User: The target is a cytochrome c domain-containing protein from Cyclobacteriaceae.

Target sequence: MNRLKWVFPLLASVLIACQGSNKPDSEKGLADIRDSKVLQFAIEGKTIYENLCANCHGSDGMGLGRLIPPINGADYFKEDIGRTVRIIKNGQEGSIIVNGIEYNGVMPANSKLTTIEISKLTTYLYNIWGESRGIISSSDIEKYLNEKGSD

Starting minibinder: NIQIKIIKKKLIKLQKQIQVLRQKLRLYERQQQQNGDPDDYPEEIQKLAKRLIKLQAKYQKLQQQLQKLQQ

Backbone model:
Amino acid sequence: MNRLKWVFPLLASVLIACQGSNKPDSEKGLADIRDSKVLQFAIEGKTIYENLCANCHGSDGMGLGRLIPPINGADYFKEDIGRTVRIIKNGQEGSIIVNGIEYNGVMPANSKLTTIEISKLTTYLYNIWGESRGIISSSDIEKYLNEKGSD
Amino acid sequence: NIQIKIIKKKLIKLQKQIQVLRQKLRLYERQQQQNGDPDDYPEEIQKLAKRLIKLQAKYQKLQQQLQKLQQ
Repeated sequence: MNRLKWVFPLLASVLIACQGSNKPDSEKGLADIRDSKVLQFAIEGKTIYENLCANCHGSDGMGLGRLIPPINGADYFKEDIGRTVRIIKNGQEGSIIVNGIEYNGVMPANSKLTTIEISKLTTYLYNIWGESRGIISSSDIEKYLNEKGSD
Repeated sequence: NIQIKIIKKKLIKLQKQIQVLRQKLRLYERQQQQNGDPDDYPEEIQKLAKRLIKLQAKYQKLQQQLQKLQQ
């Protein structure tokens, strides 16, 4: 029986590396935001996050084991801004799957947050831990809150 | 302003209580994963998570009071 190992010494994986200075999500910060209006919203959004969210989700957005889901690095968060907005405003009950892990806790509503406050909060969250590069406007927040099919 | 200083002190104390509770919950969850069914959430852990939510609600109420006094 021949031990024929396929040795392909080919370096033909041409990784066309756009070697941009992209940071991992865990290292993104406010200093990476170049637009001054976006930065202003994100700074105010970070204050809202620290006051209302970080005690449960952590300053790094990593949640708490299997009890409180992450935001930072979470597929559930990244996939649907409208769902995130509705969860922030109205809370969440029932089972959800985040990065393949089931969470079945209760997130209380933040029903007193205004659309501008949610705009600033989500501008922070999605520019730092999501893929947005601009403001999530108050009109966007109003639209998301009025959509049916909240999850 | 003395009222602002009092509320800020209460917020600091409450933040410490919340962080202690978060650390306790993290420890219990780690022990549950090592020694039990990782999908099982004992009633004691659920009570502590509800306590965390209650403390957070109190924190938010005090923050709203502080915001009003600073306007």

All structures and binding outcomes here are computed predictions, not measurements.

The first candidate is E29Q. Binder Glu29, in helix 1, grazes target Leu64 and Gly65. What happens?

Model: The substitution is predicted to be harmless, and the starting design remains the current lead. Gln29 rests against target Leu64, so the charge seems dispensable at this side-chain length.

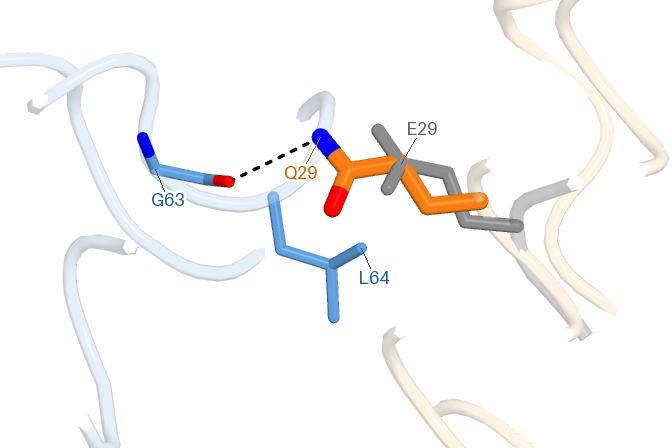
E29Q is overlaid near target Gly63 and Leu64, with the old side chain gray, the new one orange and target residues blue. Dashes in these pictures mark polar contacts in a single prediction; the text goes by what most predictions agree on, which may be fewer bonds.

User: What about I18W? Binder Ile18, in helix 1, lies against target Asn55.

Model: It scores below the current lead. No reliable pose emerges, so any reason is tentative, but tryptophan may be too bulky here.

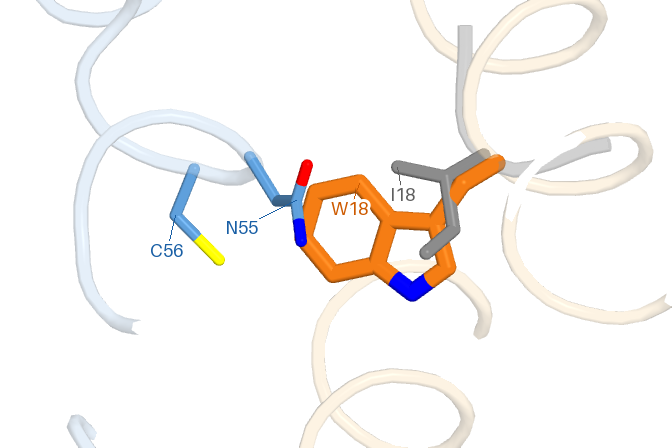
I18W is shown with target Asn55 and Cys56.

User: And E29N+Q63E? Binder Glu29 skims target Leu64 and Gly65, while Gln63, in helix 2, has no lasting contact.

Model: The predicted effect is neutral, and neither is kept. Asn29 skims the same residues and Glu63 only brushes target Leu52, probably too little to matter.

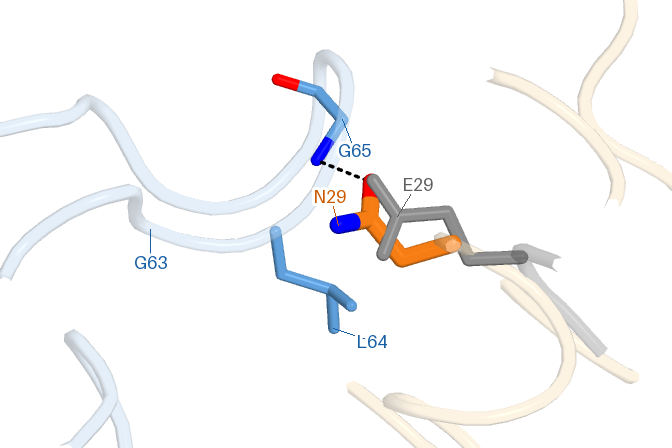
E29N is overlaid near target Gly63, Leu64 and Gly65.

User: Next is E29I+I45L+L52A. Besides Glu29, this replaces two binder residues in helix 2: Ile45, which brushes target Leu67, and Leu52, which sits against target Cys56.

Model: This candidate underperforms in silico and cannot be placed with confidence. Shrinking binder Leu52 may remove useful hydrophobic contact, though any of the three substitutions could be responsible.

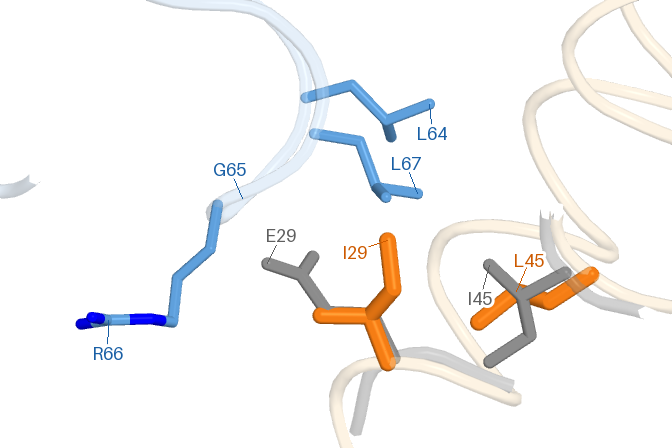
E29I and I45L are laid onto the earlier pose beside target Leu64, Gly65, Arg66 and Leu67.

User: How does E29D+Q31A fare? In binder helix 1, Glu29 grazes the target's Leu64 and Gly65, and Gln31 has no steady partner.

Model: It scores above the starting design and becomes the current lead. Asp29 settles against target Gly65, while Ala31 stays out of contact. A short acidic side chain may suit this target loop, but neither substitution is tested alone.

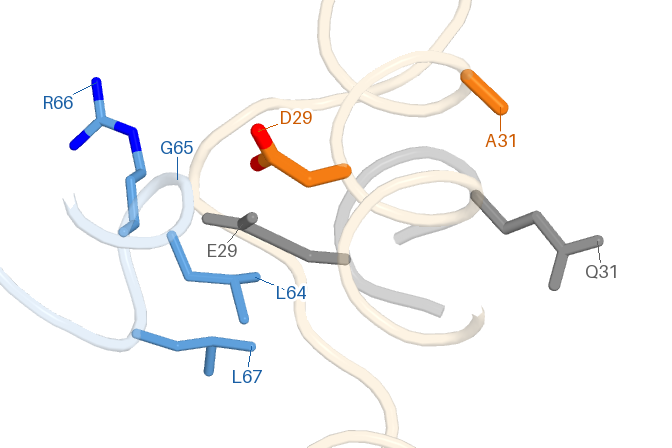
E29D+Q31A is shown with target Leu64, Gly65, Arg66 and Leu67.

User: What of Y59K? Binder Tyr59, in helix 2, lightly touches target Asn51 and Asn55.

Model: It is predicted to be helpful and is carried forward. Lys59 touches the same pair just as lightly, and binder Gln19 loses a hydrogen bond to target Asn55, so the contacts do not explain the gain.

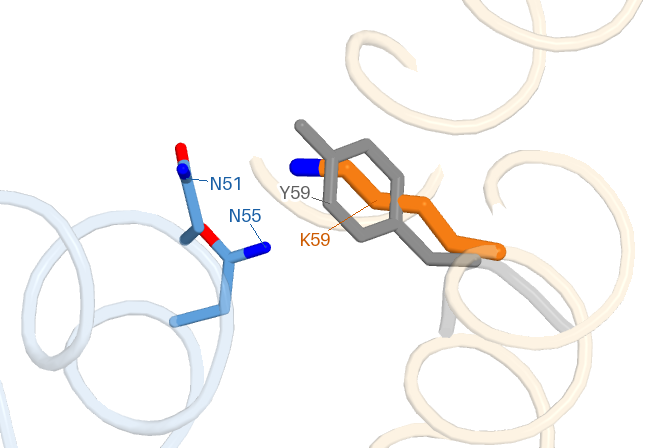
Y59K appears beside target Asn51 and Asn55.

User: Then R22F+R51K? Binder Arg22, in helix 1, leans on target Asn55, while Arg51, in helix 2, makes no stable contact.

Model: The pair is predicted to bind better and joins the current lead. Phe22 lies across target Cys56, Gly58 and Leu64, and Lys51 remains unengaged. Binder Arg26 gains a hydrogen bond to the target's Gly63 backbone, and binder Gln56 gains contact with target Asn55. A flat ring plausibly suits this uncharged patch, although its contribution is not isolated.

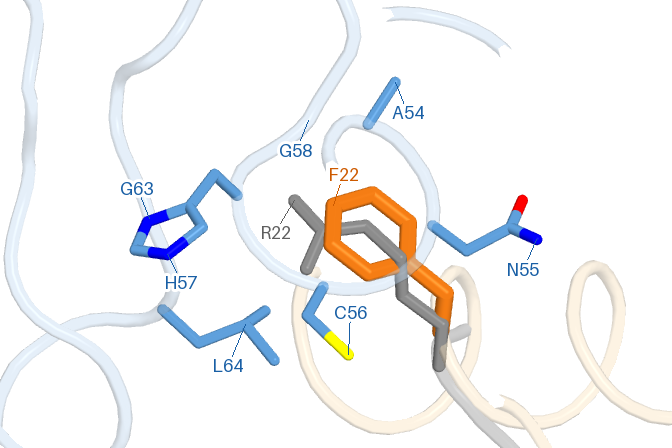
R22F is shown among target Ala54, Asn55, Cys56, His57, Gly58, Gly63 and Leu64.

User: Consider K9R+L11I+Q15D, all in binder helix 1. Only Gln15 has a steady contact, a hydrogen bond to target Asn55.

Model: The predicted effect is strongly negative. Asp15 still makes that bond, and Arg9 and Ile11 stay off the interface, so the contacts leave the drop unexplained.

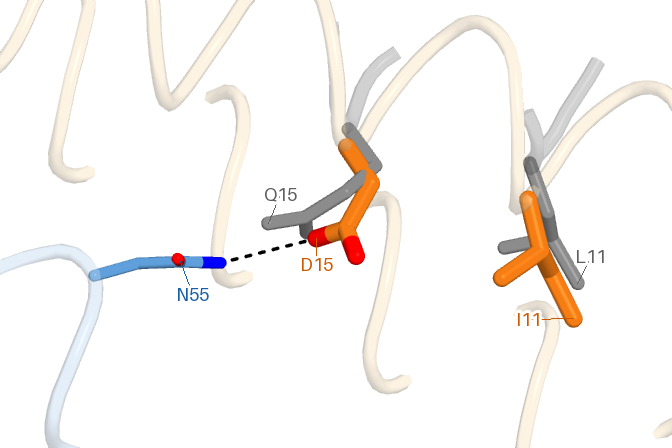
Q15D and L11I appear with target Asn55.

User: And Q15L+D29Y? Binder Gln15 hydrogen-bonds to target Asn55, and binder Asp29 now does so to the target's Gly65 backbone.

Model: It scores far below the current lead, with no trustworthy pose. Leucine's side chain cannot hydrogen-bond and tyrosine is much larger than aspartate, so both polar anchors may be lost.

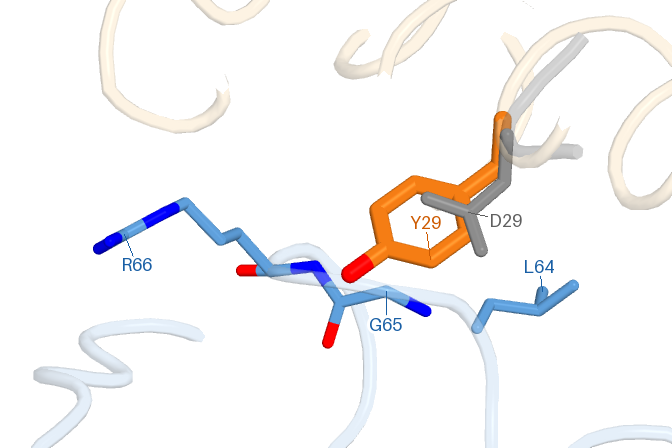
D29Y is laid onto the earlier pose near target Leu64, Gly65 and Arg66.

User: What does A49L do? Binder Ala49, in helix 2, nestles against target Leu67.

Model: It is predicted to be harmful. Leu49 meets target Ile68 instead, and binder Ile45 takes up target Leu67. Meanwhile binder Phe22 loses target Gly58, and binder Arg26 loses its salt bridge to target Asp60 and its bond to target Gly63. The extra bulk may lever helix 1 out of position.

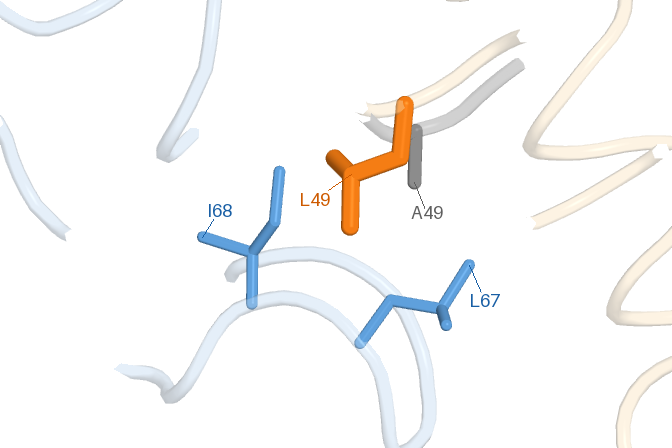
A49L is shown beside target Leu67 and Ile68.

User: Next comes K59G+Q63D, in helix 2. Binder Lys59 grazes target Asn51 and Asn55, and binder Gln63 grazes target Asn51 and Leu52.

Model: This candidate is predicted to bind far worse. Neither new residue holds a contact, and binder Gln56 loses its hydrogen bond to the target's Asn51 backbone. Glycine and aspartate are both poor helix formers and may loosen this stretch.

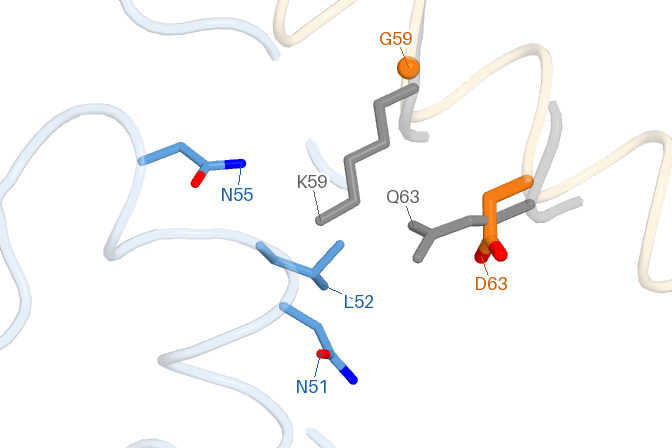
K59G+Q63D appears with target Asn51, Leu52 and Asn55.

User: How about F22W+Q64E? Binder Phe22 covers target Cys56, Gly58 and Leu64, while Gln64, in helix 2, brushes target Lys112.

Model: It underperforms the current lead in silico. Trp22 covers the same patch and adds hydrogen bonds to the backbone of target Asn55 and Cys56, while Glu64 still only brushes target Lys112. However, binder Arg26 loses its bond to target Gly63, so the larger ring may disturb its neighbor.

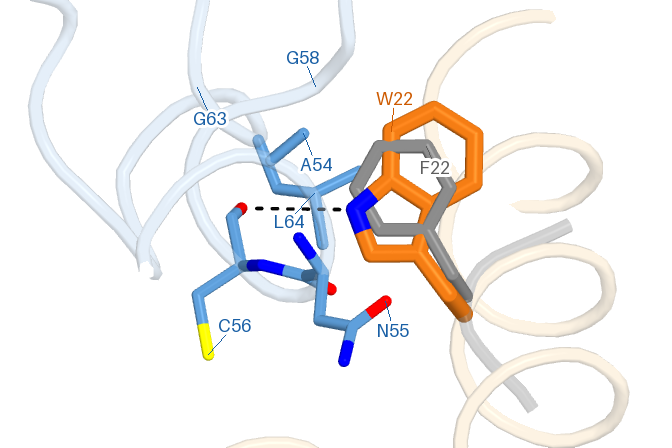
F22W is shown among target Ala54, Asn55, Cys56, Gly58, Gly63 and Leu64.

User: And Q60I+Q64E+Q67K, in helix 2? Binder Gln60 contacts target Leu52 and hydrogen-bonds to target Asn110, binder Gln64 skims target Lys112, and binder Gln67 has no steady partner.

Model: The predicted effect is positive, making this the current lead. Ile60 rests on target Pro108, Glu64 lies against target Lys112, and Lys67 forms a salt bridge with target Glu117. On the binder, Ala57 replaces Ile53 against that proline, Lys59 takes over Gln56's bond to the target's Asn51 backbone, and Gln56 loses its packing against target Asn55. Hydrophobic contact with the proline and complementary charges probably outweigh the losses, though no single substitution can take the credit.

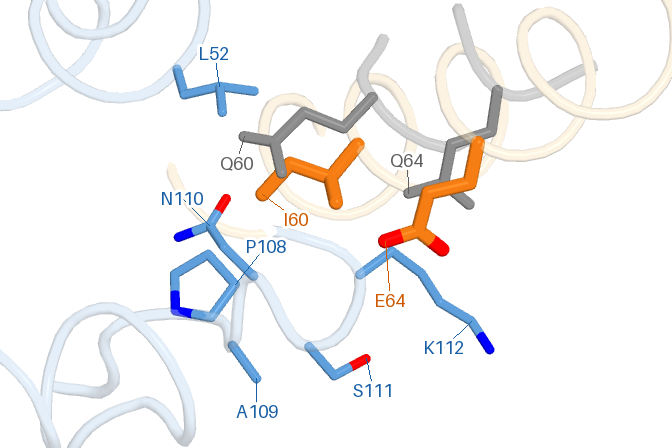
Q60I and Q64E appear with target Leu52, Pro108, Ala109, Asn110, Ser111 and Lys112.

User: What about Q65K? Binder Gln65, in helix 2, has no lasting target contact.

Model: It scores about level with the current lead and is not kept. Lys65 finds no partner either, which likely explains the indifference.

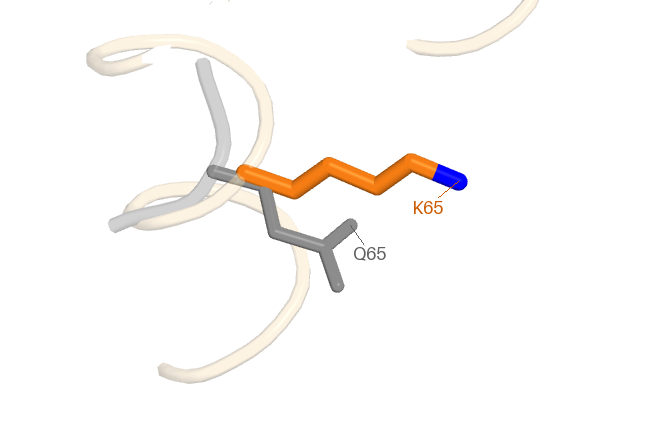
Q65K is shown with no target residue close enough to draw.

User: And Q56I? Binder Gln56, in helix 2, hydrogen-bonds to target Asn55 and the target's Leu52 backbone, and touches target Cys56.

Model: It is predicted to be very harmful. Ile56 sits against target Asn55 and Cys56 but makes neither hydrogen bond, suggesting that packing cannot replace polar pairing here.

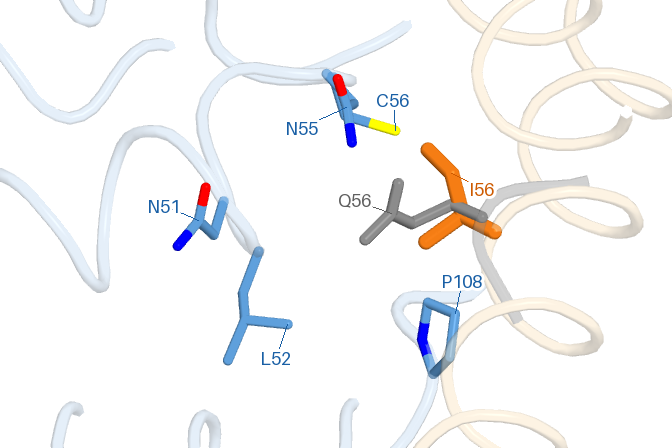
Q56I is shown with target Asn51, Leu52, Asn55, Cys56 and Pro108.

User: What does L52F do? Binder Leu52 rests against target Cys56.

Model: The candidate scores far below the current lead and has no dependable pose. A rigid aromatic ring may not fit where leucine does.

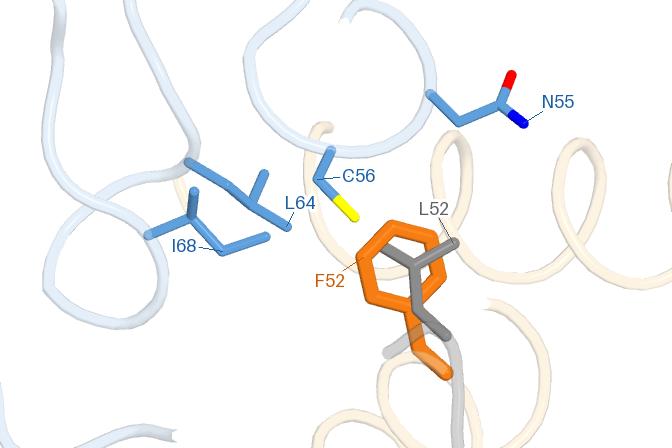
L52F appears near target Asn55, Cys56, Leu64 and Ile68.

User: Which design is best overall?

Model: The one carrying R22F+E29D+Q31A+R51K+Y59K+Q60I+Q64E+Q67K. It is predicted to bind far better than the start, with a confidently modelled interface.

Final sequence: NIQIKIIKKKLIKLQKQIQVLFQKLRLYDRAQQQNGDPDDYPEEIQKLAKKLIKLQAKKIKLQEQLKKLQQ

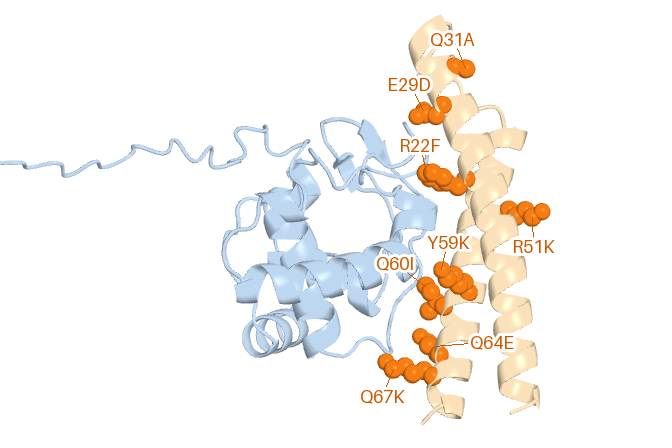
The final complex shows the target in pale blue, the binder in pale orange and the substituted side chains as orange spheres.

User: What does this target want from a binder?

Model: The predictions favor hydrophobic side chains of the appropriate size around target Asn55, Cys56 and Leu64, supplied by binder Ile18, Phe22, Leu25 and Leu52. Beside them, the amides of binder Gln15 and Gln56 hydrogen-bond to target Asn55.

Along the neighboring target loop, the favored design pairs binder Arg26 with target Asp60, binder Asp29 with the target's Gly65 backbone, and binder Asp39 and Tyr41 with target Arg66, keeping the binder's small Ala49 against target Leu67. Farther along helix 2, it sets nonpolar Ala57 and Ile60 on target Pro108, polar Lys59 and Gln63 at target Asn51, and charged Glu64 and Lys67 opposite target Lys112 and Glu117.

The predictions disfavor extra bulk at binder positions 18, 49 and 52, and losing the hydrogen bonds at 56. Less certainly, since these come only in combinations, they disfavor replacing binder Gln15, tryptophan at 22, large hydrophobic residues at 29, alanine at 52 and poor helix formers at 59 and 63.